The target is the bacterial iron-sulfur cluster assembly accessory protein, or possibly one domain of it: MNIQLTKKAVEKVLQFMEAQSESQHLRLSVSGQTAKEYLYQFLLDQEVKESDILVPQESFSVLIQKDDQEKLHGATIDWIESVSGSGFHVENPNKPTNNLDSPIAIKVQEILDQDINPGVASHGGHIELLDVIDGRAYVKMSGGCQGCGSAQATLKGGVEQRIKQLVPEIQEVVDTTDHASGSNPYYSS
The binder is a nanobody, numbered straight along its chain, and it started as: QVQLQESGGGLVQAGGSLRLSCAASGTTFSRHIMGWYRQAPGKERELVASITIRGRTDYADSVKGRFTISRDNAKNTVYLQMNSLKPEDTAVYYCAVEEFSPGVNLTSKDYWGQGTQVTVSS

This is the structural model for those sequences.
């Protein structure tokens, strides 16, 4: 397992550990993905679980879940400064793979672009297609579409019905907050 | 919200001393790294000294042995004692504070003072 940190990132990890009195590990996890990139979460953690890979550094260790090994192999952790704040960033040679070039996915994308998103955009919303796998269309709902449980469920149901009408190969639409049927590779909280 | 106010700058002869102070409002020093930076005309801003939450200090090579950074958490203030001043120390000195936000995704935010002029004449 090969994970690198820049000198600046190492310095910042040590500064965070000094600010919090009881941590020896930097946990890096893949918390989700878009169509183009993985999403990451950083924590200071004392607990090493059986499912963890421990990657030693000079003054601390990086914890990675075994399931994330292929997604994170060869990644570099850096610290990025900006006017709105500073934080860790991952330069990752690995990209999410998807089926968005498939004929079915192209049809779904056209419906989102031409029919559904114009309607939701007037209320500040947007629906991003992340993938199509085995008759399931995975989507991320953002802007005005987020954070409102029953309204989000109603919108998802309407989007699902419209897509199924026009693309019969699609049997389900799955949102990034939906645990549906045991697995959602695009789940994020 | 967080505001930093420097004081103690001015004109001094080479070999002299100054003590800079930086008082913070809108926060209480707890999870903060503090530092002094300087910028001479036509040059980039450079770190002069820093002090961590637990009091570890770091200094630019050009000021080691002459400058001392310290903090007084009860007064919400960080200091820079500058001894054996040289004309090359002439610059605007800025106080900076980095506030750490623990929890998910480990972020920080930087706050800067307005600066105080230090002029060292030969």
């Amino acid at each position: 397992m090969n994970i690198q940190l820049t000198k600046k990132a190492v310095e910042k990890v040590l500064q965070f550990m000094e600010a919090q009195s009881e941590s020896q590990h930097l946990r890096l996890s893949v918390s989700g993905q878009t169509a183009k990139e993985y999403l990451y979460q950083f924590l200071l953690d004392q607990e090493v679980k059986e499912s963890d890979i421990l990657v030693p550094q000079e003054s601390f260790s990086v914890l990675i879940q075994k399931d994330d090994q292929e997604k994170l192999h060869g990644a570099t952790i850096d610290w990025i400064e900006s006017v709105s704040g500073s934080g860790f960033h991952v330069e990752n040679p690995n990209k999410p793979t998807n089926n968005l070039d498939s004929p079915i996915a192209i049809k779904v994308q056209e419906i989102l672009d031409q029919d559904i998103n114009p309607g939701v955009a007037s209320h500040g919303g947007h629906i991003e297609l992340l993938d199509v796998i085995d008759g399931r269309a995975y989507v991320k709902m953002s802007g005005g579409c987020q954070g409102c449980g029953s309204a989000q469920a109603t919108l998802k149901g309407g989007v699902e019905q419209r897509i199924k009408q026009l693309v019969p190969e699609i049997q389900e639409v799955v949102d990034t907050t939906d645990h549906a049927s045991g697995s959602n590779p695009y789940y994020s909280s | 919200q967080v505001q930093l106010q420097e004081s103690g700058g001015g004109l001094v002869q080479a070999g002299g001393s100054l003590r800079l102070s930086c008082a913070a409002s809108g926060t209480t020093f707890s999870r903060h790294i503090m530092g002094w930076y300087r910028q001479a005309p036509g040059k980039e801003r450079e770190l002069v000294a820093s002090i961590t939450i637990r009091g570890r200090t770091d200094y630019a090579d050009s000021v080691k042995g002459r400058f001392t950074i310290s903090r007084d958490n009860a007064k919400n203030t960080v200091y820079l004692q500058m001894n054996s001043l040289k004309p090359e120390d002439t610059a605007v000195y800025y106080c900076a504070v980095e506030e750490f936000s623990p929890g998910v995704n480990l972020t920080s935010k930087d706050y800067w003072g307005q600066g105080t002029q230090v002029t060292v004449s030969s």
The structures and outcomes described here were all computed by a prediction model, not measured, and real binding may differ.

The first trial made four swaps in the starting design, R31->V/P102->L/L106->I/S108->M. R31, in CDR1, only grazed the target's A19. The other three sit in CDR3. P102 lay against the target's Q20, and L106 filled a greasy patch made by the target's F16, F42, L43, L44 and F88. S108 rested on the target's W79 and shared a backbone-to-backbone hydrogen bond with its S86. Together the swaps were predicted to destabilize the complex badly, so the starting design was kept. The model could not place this variant with confidence, so there are no new contacts to read. One possible reason is that isoleucine, branched close to the backbone, fills the L106 pocket differently from leucine.

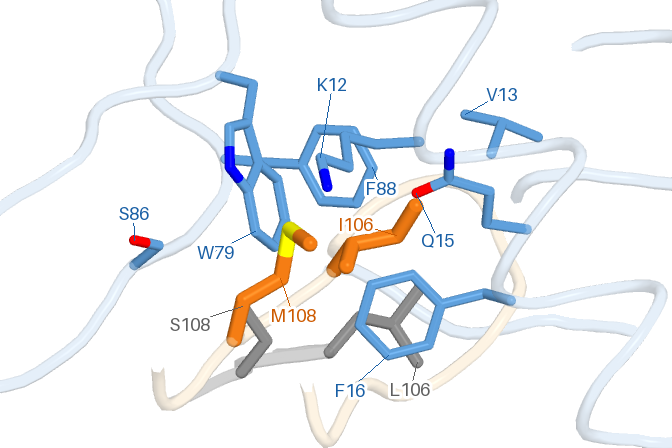
Binder swaps L106->I and S108->M (old side chains gray, new ones orange), laid onto the earlier design's pose, with the target's K12, V13, Q15, F16, W79, S86 and F88 in blue. These views use one predicted model apiece and draw its polar contacts as dashes; the text goes by what most predictions agree on, which may be fewer bonds.

Trial 2 went back to the starting design and tried R56->L/S101->A/G103->E/T107->G. All four residues made only light contact: R56 in CDR2 with the target's E18, and in CDR3 S101 with F16, G103 with F42 and L43, and T107 with F16, W79 and S86. The set was strongly disfavored by the calculation and was dropped. Again no trustworthy pose came out, and four swaps at once leave the cause open. The exchange of a positive arginine for a neutral leucine beside the target's acidic E18 is one candidate.

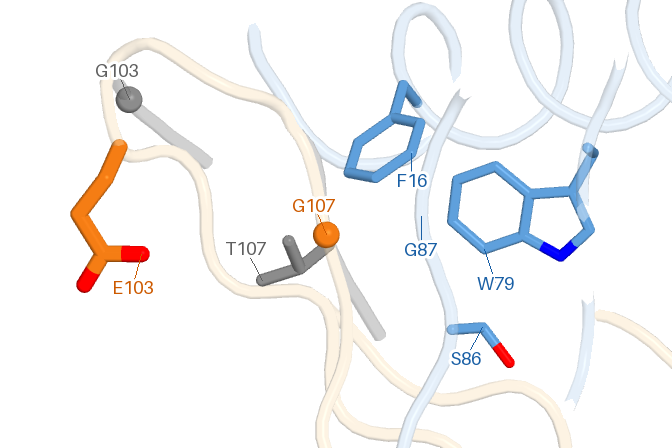
Binder swaps T107->G and G103->E, with the target's F16, W79, S86 and G87.

Trial 3, still from the starting design, was T52->K/I53->F/R54->Y/S108->I. In CDR2, T52 hydrogen-bonded to the target's E18 and lay against it, I53 sat on A19, and R54 lay along E18. S108 had its place on W79 and its backbone bond to S86. This version was inferior by the score, and the starting design stayed. F53 and Y54 still touched the target, and I108 even added F16 while keeping the backbone bond. But K52 lost its hold on E18, and the salt bridge between the binder's E98 and the target's K12 vanished. Extra greasy contact probably did not make up for those lost polar ones.

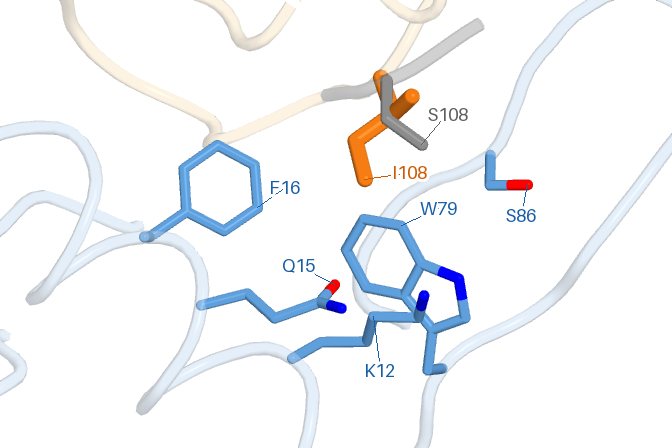
Binder swap S108->I, with the target's K12, Q15, F16, W79 and S86.

Trial 4 took the starting design and changed two CDR3 residues, E98->F/S101->R. E98 made the salt bridge to the target's K12, while S101 only brushed F16. The pair was predicted to be harmful, and it was not carried forward. F98 had just a faint touch on K12, and R101 had no lasting contact. A new hydrogen bond from the binder's D110 to the target's S86 did not rescue it. Phenylalanine has no charge to offer a lysine, which may be the reason.

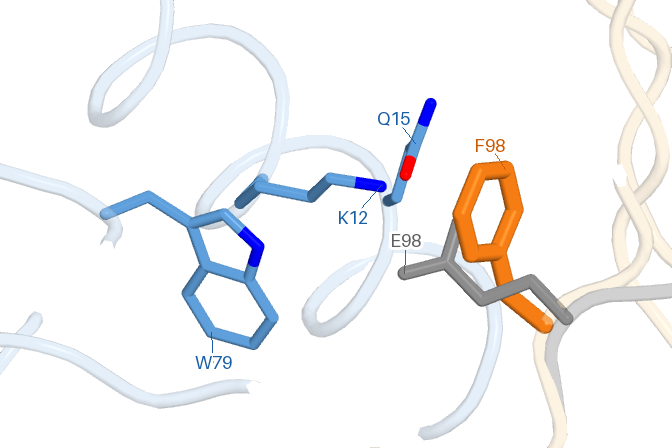
Binder swap E98->F, with the target's K12, Q15 and W79.

Trial 5 was a single swap in the starting design, I33->V in CDR1, where the isoleucine lay against the target's Q15. The calculation favored it, and the variant became the best design so far. The contacts do not explain why: the shorter V33 had no steady contact with the target, and the binder's P102 also let go of Q20.

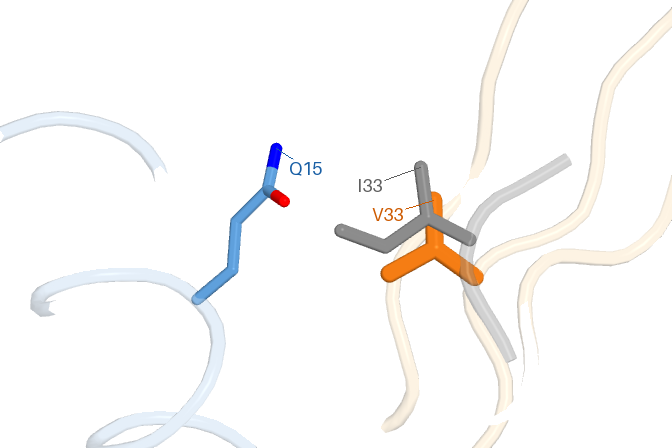
Binder swap I33->V, with the target's Q15.

Trial 6 built on that V33 design with E98->P alone, at the residue paired with the target's K12. The swap was predicted to destabilize the complex severely, and it was rejected. The model gave no reliable placement. Proline is uncharged and also stiffens the backbone, so it cannot replace the salt bridge and may disturb the loop.

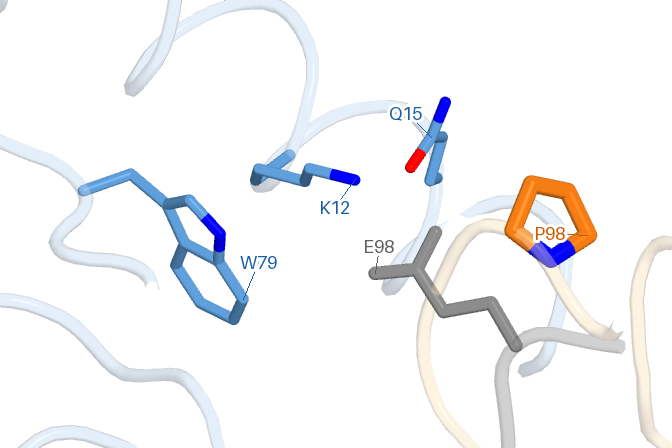
Binder swap E98->P, laid onto the earlier design's pose, with the target's K12, Q15 and W79.

Trial 7 made L106->I/S108->Q in the V33 design. These are the leucine in the greasy patch and the serine over the target's W79. The double swap was far inferior by the score, so the V33 design remained. With no dependable pose, the two effects cannot be separated, though a longer, polar glutamine may fit poorly beside the tryptophan.

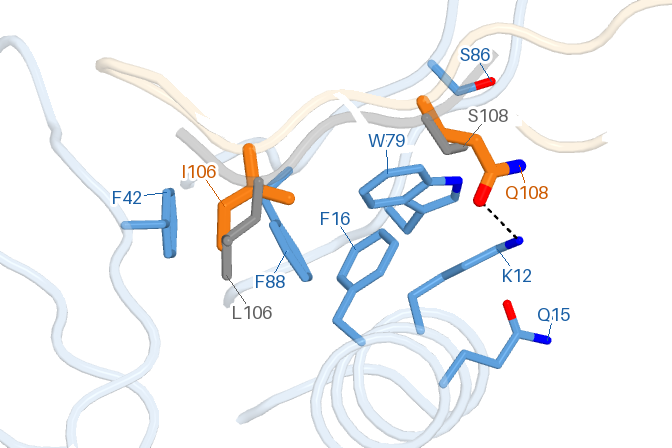
Binder swaps L106->I and S108->Q, with the target's K12, Q15, F16, F42, W79, S86 and F88.

Trial 8 paired CDR2 with CDR3, I53->F/S108->G, again in the V33 design. I53 sat on the target's A19, and S108 on W79. The prediction was strongly harmful, and nothing was kept. F53 found no steady partner, and G108 kept its backbone bond to S86 but lost W79, as glycine has no side chain to offer. The binder's E98 and D110 also ended up near the target's E81, where like charges should repel.

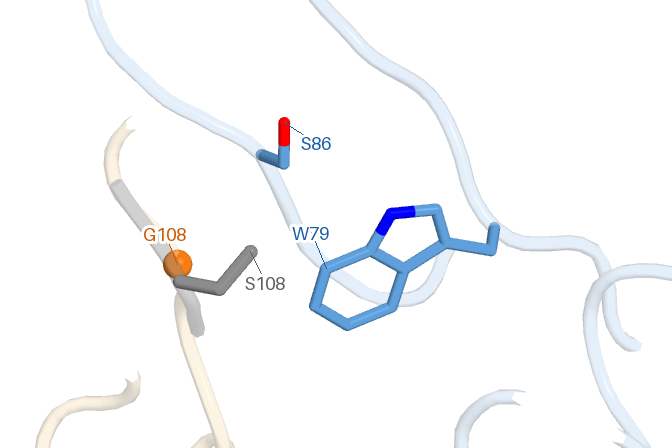
Binder swap S108->G, with the target's W79 and S86.

Trial 9 tried R56->N/L106->I/S108->R/K109->D in the V33 design. There R56 formed a salt bridge with the target's E18, L106 and S108 held their usual places, and K109 touched nothing steadily. The calculation disfavored the set by a wide margin, and the best design did not change. No confident arrangement was found. Losing the charge opposite E18 may have contributed, but so may any of the others.

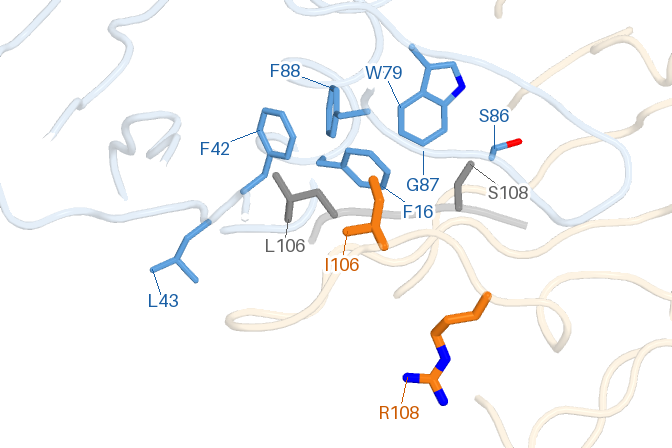
Binder swaps L106->I and S108->R, with the target's F16, F42, L43, W79, S86, G87 and F88.

Trial 10 was I53->V/R56->H/G103->V/T107->S, still from the V33 design. I53 sat on the target's A19 and R56 was bridged to E18, while G103 and T107 were only in light contact. This set was predicted to be very harmful and was discarded. V53 stayed on A19, and the touches at 103 and 107 hardly changed, but H56 lost E18, and the binder's R31 lost a hydrogen bond to the backbone of A19. Histidine is usually a weaker positive partner than arginine, which fits the lost bridge.

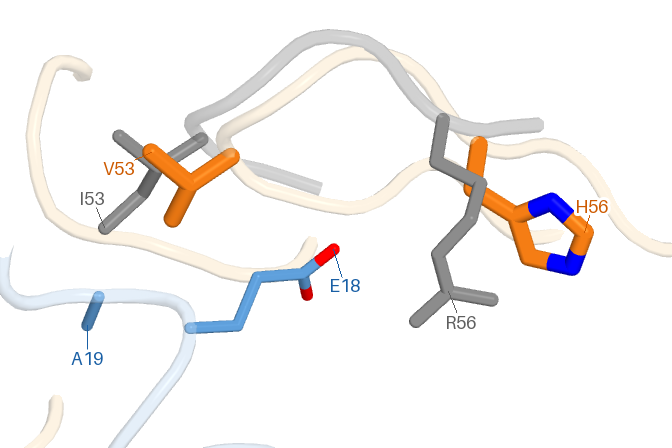
Binder swaps I53->V and R56->H, with the target's E18 and A19.

Trial 11 put S101->W/L106->M into the V33 design. S101 skimmed the target's F16, and L106 filled the greasy patch. The score barely moved, so the pair looked harmless but was not adopted. W101 did no more than S101 had, while M106 kept every contact of the leucine and added the target's L26. Methionine is also greasy and unbranched, which may be why it was tolerated.

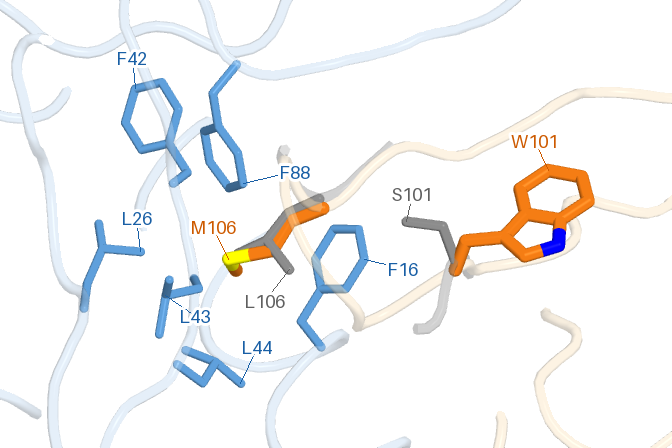
Binder swaps L106->M and S101->W, with the target's F16, L26, F42, L43, L44 and F88.

Trial 12 made F100->L/D110->R in the V33 design. F100 lay on the target's Q15 and F16, and D110 had no steady contact. The pair was predicted to stabilize the complex, and it became the best design so far. L100 held the same two residues, and R110 made a salt bridge to the target's E81, although it also sat near the like-charged K12. Opposite charges at E81 may have helped, but the trial does not separate the two swaps.

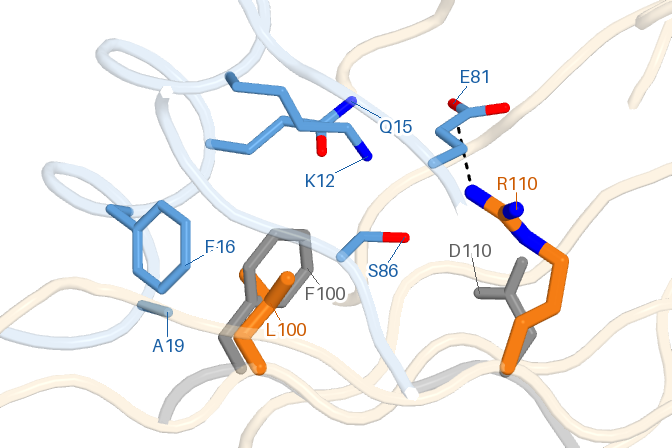
Binder swaps F100->L and D110->R, with the target's K12, Q15, F16, A19, E81 and S86.

Trial 13 started from this L100/R110 design with E98->N/V104->D. E98 held the target's K12, and V104 lightly touched Q41 and F42. The combination was heavily disfavored by the calculation, so it went no further. Neither new residue kept a steady contact. Asparagine is polar but uncharged, so it could not restore the salt bridge.

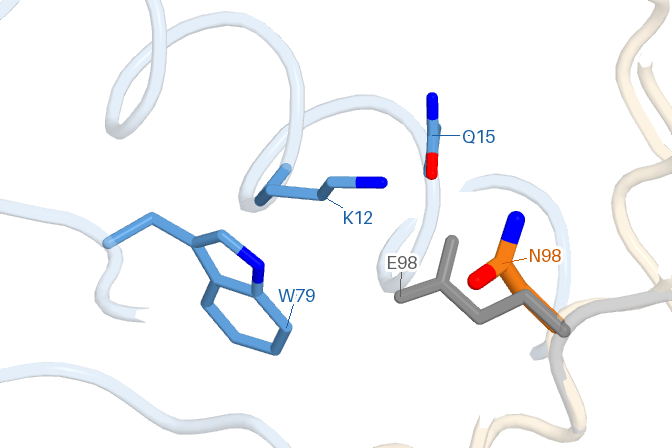
Binder swap E98->N, with the target's K12, Q15 and W79.

Trial 14 was H32->N alone in the L100/R110 design, at a CDR1 residue with no steady contact. It was predicted to make almost no difference and was left out. N32 did not reach the target either, which fits the flat result.

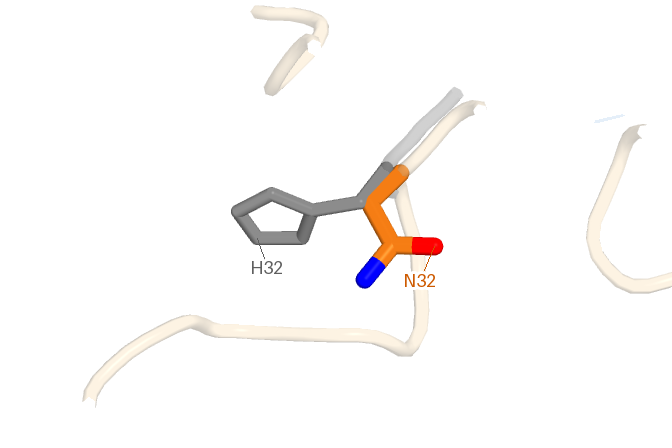
Binder swap H32->N, with no target residue close enough to be drawn.

Trial 15 changed R56->T/L100->I/P102->T/N105->H in the L100/R110 design. R56 was now bridged to the target's E11 and lay on L14, L100 covered Q15 and F16, and P102 touched Q20. N105 lay on Q41 and bonded to F42 through both its backbone and its side chain. The outcome was a large predicted loss, and the set was abandoned. T56 only brushed E18, I100 kept F16 but not Q15, and T102 and H105 had no steady contact. So many anchors went at once that no single swap can be blamed.

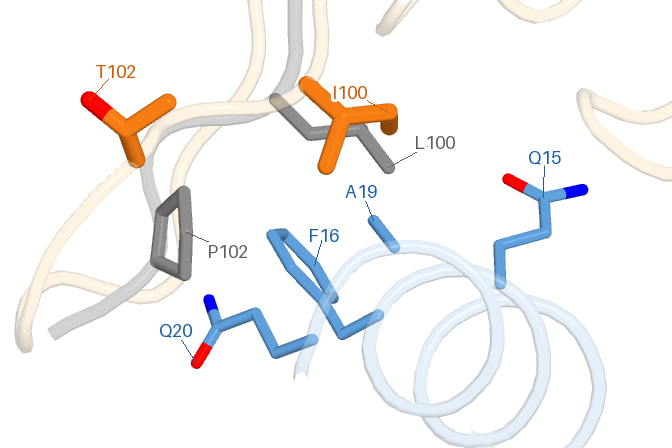
Binder swaps L100->I and P102->T, with the target's Q15, F16, A19 and Q20.

Trial 16 tried R31->K/G103->L in the L100/R110 design. Both residues had only slight contact, R31 with the target's A19 and G103 with F42 and L43. By the score the variant was on a par with its parent, which was kept. Neither K31 nor L103 settled on the target, so little seems to have been gained or lost.

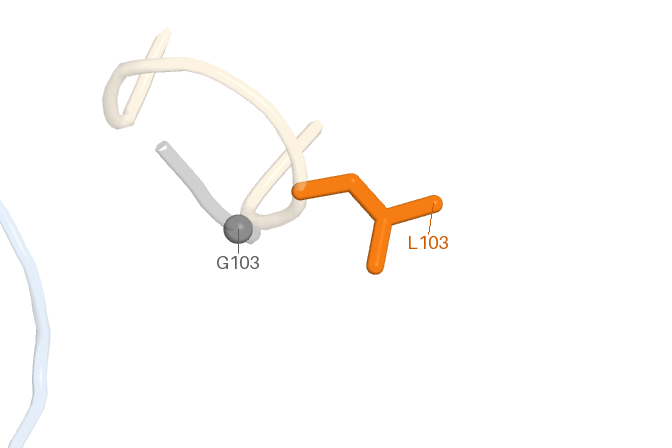
Binder swap G103->L, with no target residue close enough to be drawn.

Trial 17 reversed part of an earlier gain with R110->H in the L100/R110 design, where R110 was bridged to the target's E81 and close to K12. The swap came out as harmless, with no real change, and was not taken up. H110 only grazed E81 and S86. Perhaps the bridge to E81 was worth little because K12 repelled the same arginine.

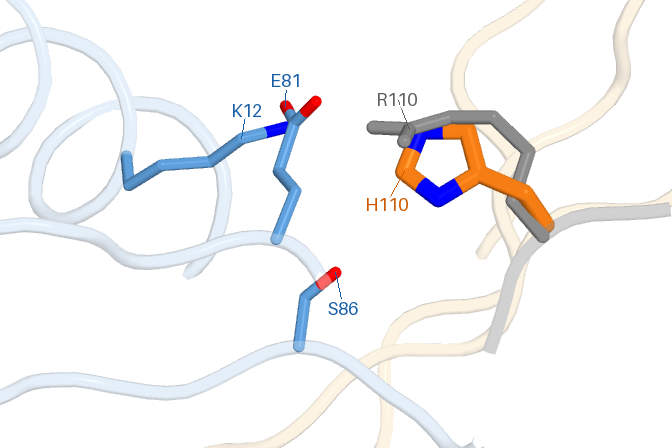
Binder swap R110->H, with the target's K12, E81 and S86.

Trial 18 made T28->D/F29->I/R31->I/S101->R in the L100/R110 design. T28 and F29 had no steady contact, while R31 and S101 merely skimmed the target's A19 and F16. The set was favored by the calculation and replaced its parent. The contacts offer no explanation: D28, I29 and I31 touched nothing steadily, and R101 still only skimmed F16.

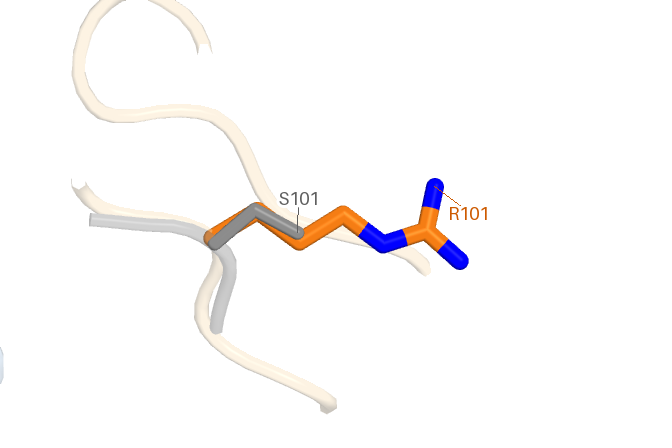
Binder swap S101->R, with no target residue close enough to be drawn.

That last variant is the overall best, predicted to be far superior to the starting design: QVQLQESGGGLVQAGGSLRLSCAASGTDISIHVMGWYRQAPGKERELVASITIRGRTDYADSVKGRFTISRDNAKNTVYLQMNSLKPEDTAVYYCAVEELRPGVNLTSKRYWGQGTQVTVSS

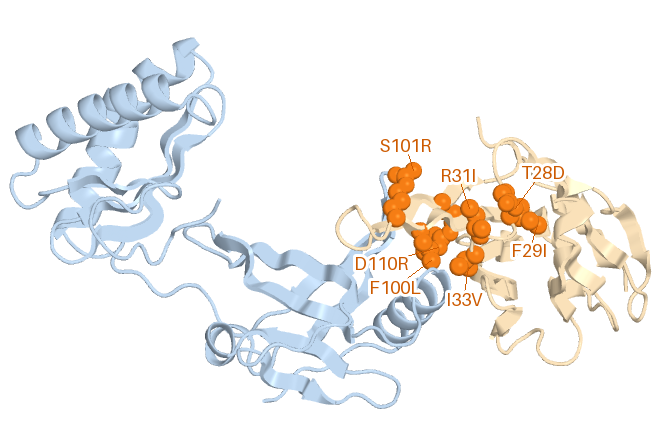
The whole final complex, with the target in pale blue, the binder in pale orange and the side chains that differ from the start as orange spheres.

So what do the predictions favor against this target? At 98, keep an acid to meet the target's K12: phenylalanine, proline and asparagine all lost out, and proline did so alone. At 106, favor a greasy, unbranched-tip-to-backbone fit like leucine in the patch of F16, F42, L43, L44 and F88. Methionine was tolerated, while isoleucine failed each time, though always alongside a change at 108. At 108, a small serine over W79 is the safe choice, since every replacement came in a losing set. At 56, arginine suits the acidic E11 and E18, and all four substitutes sat in losing sets too. Nearby, T52, I53 and R54 cover Q15, E18, A19 and E22, and N105 holds the backbone of F42; changes tried there also lost, but never alone. Leucine at 100 sits well on Q15 and F16. Valine at 33 is the one gain pinned to a single swap. Position 110 accepts arginine or histidine, and 32 seems free to vary. Above all, avoid giving up the charges that face K12 and E18, or disturbing 106 and 108 together.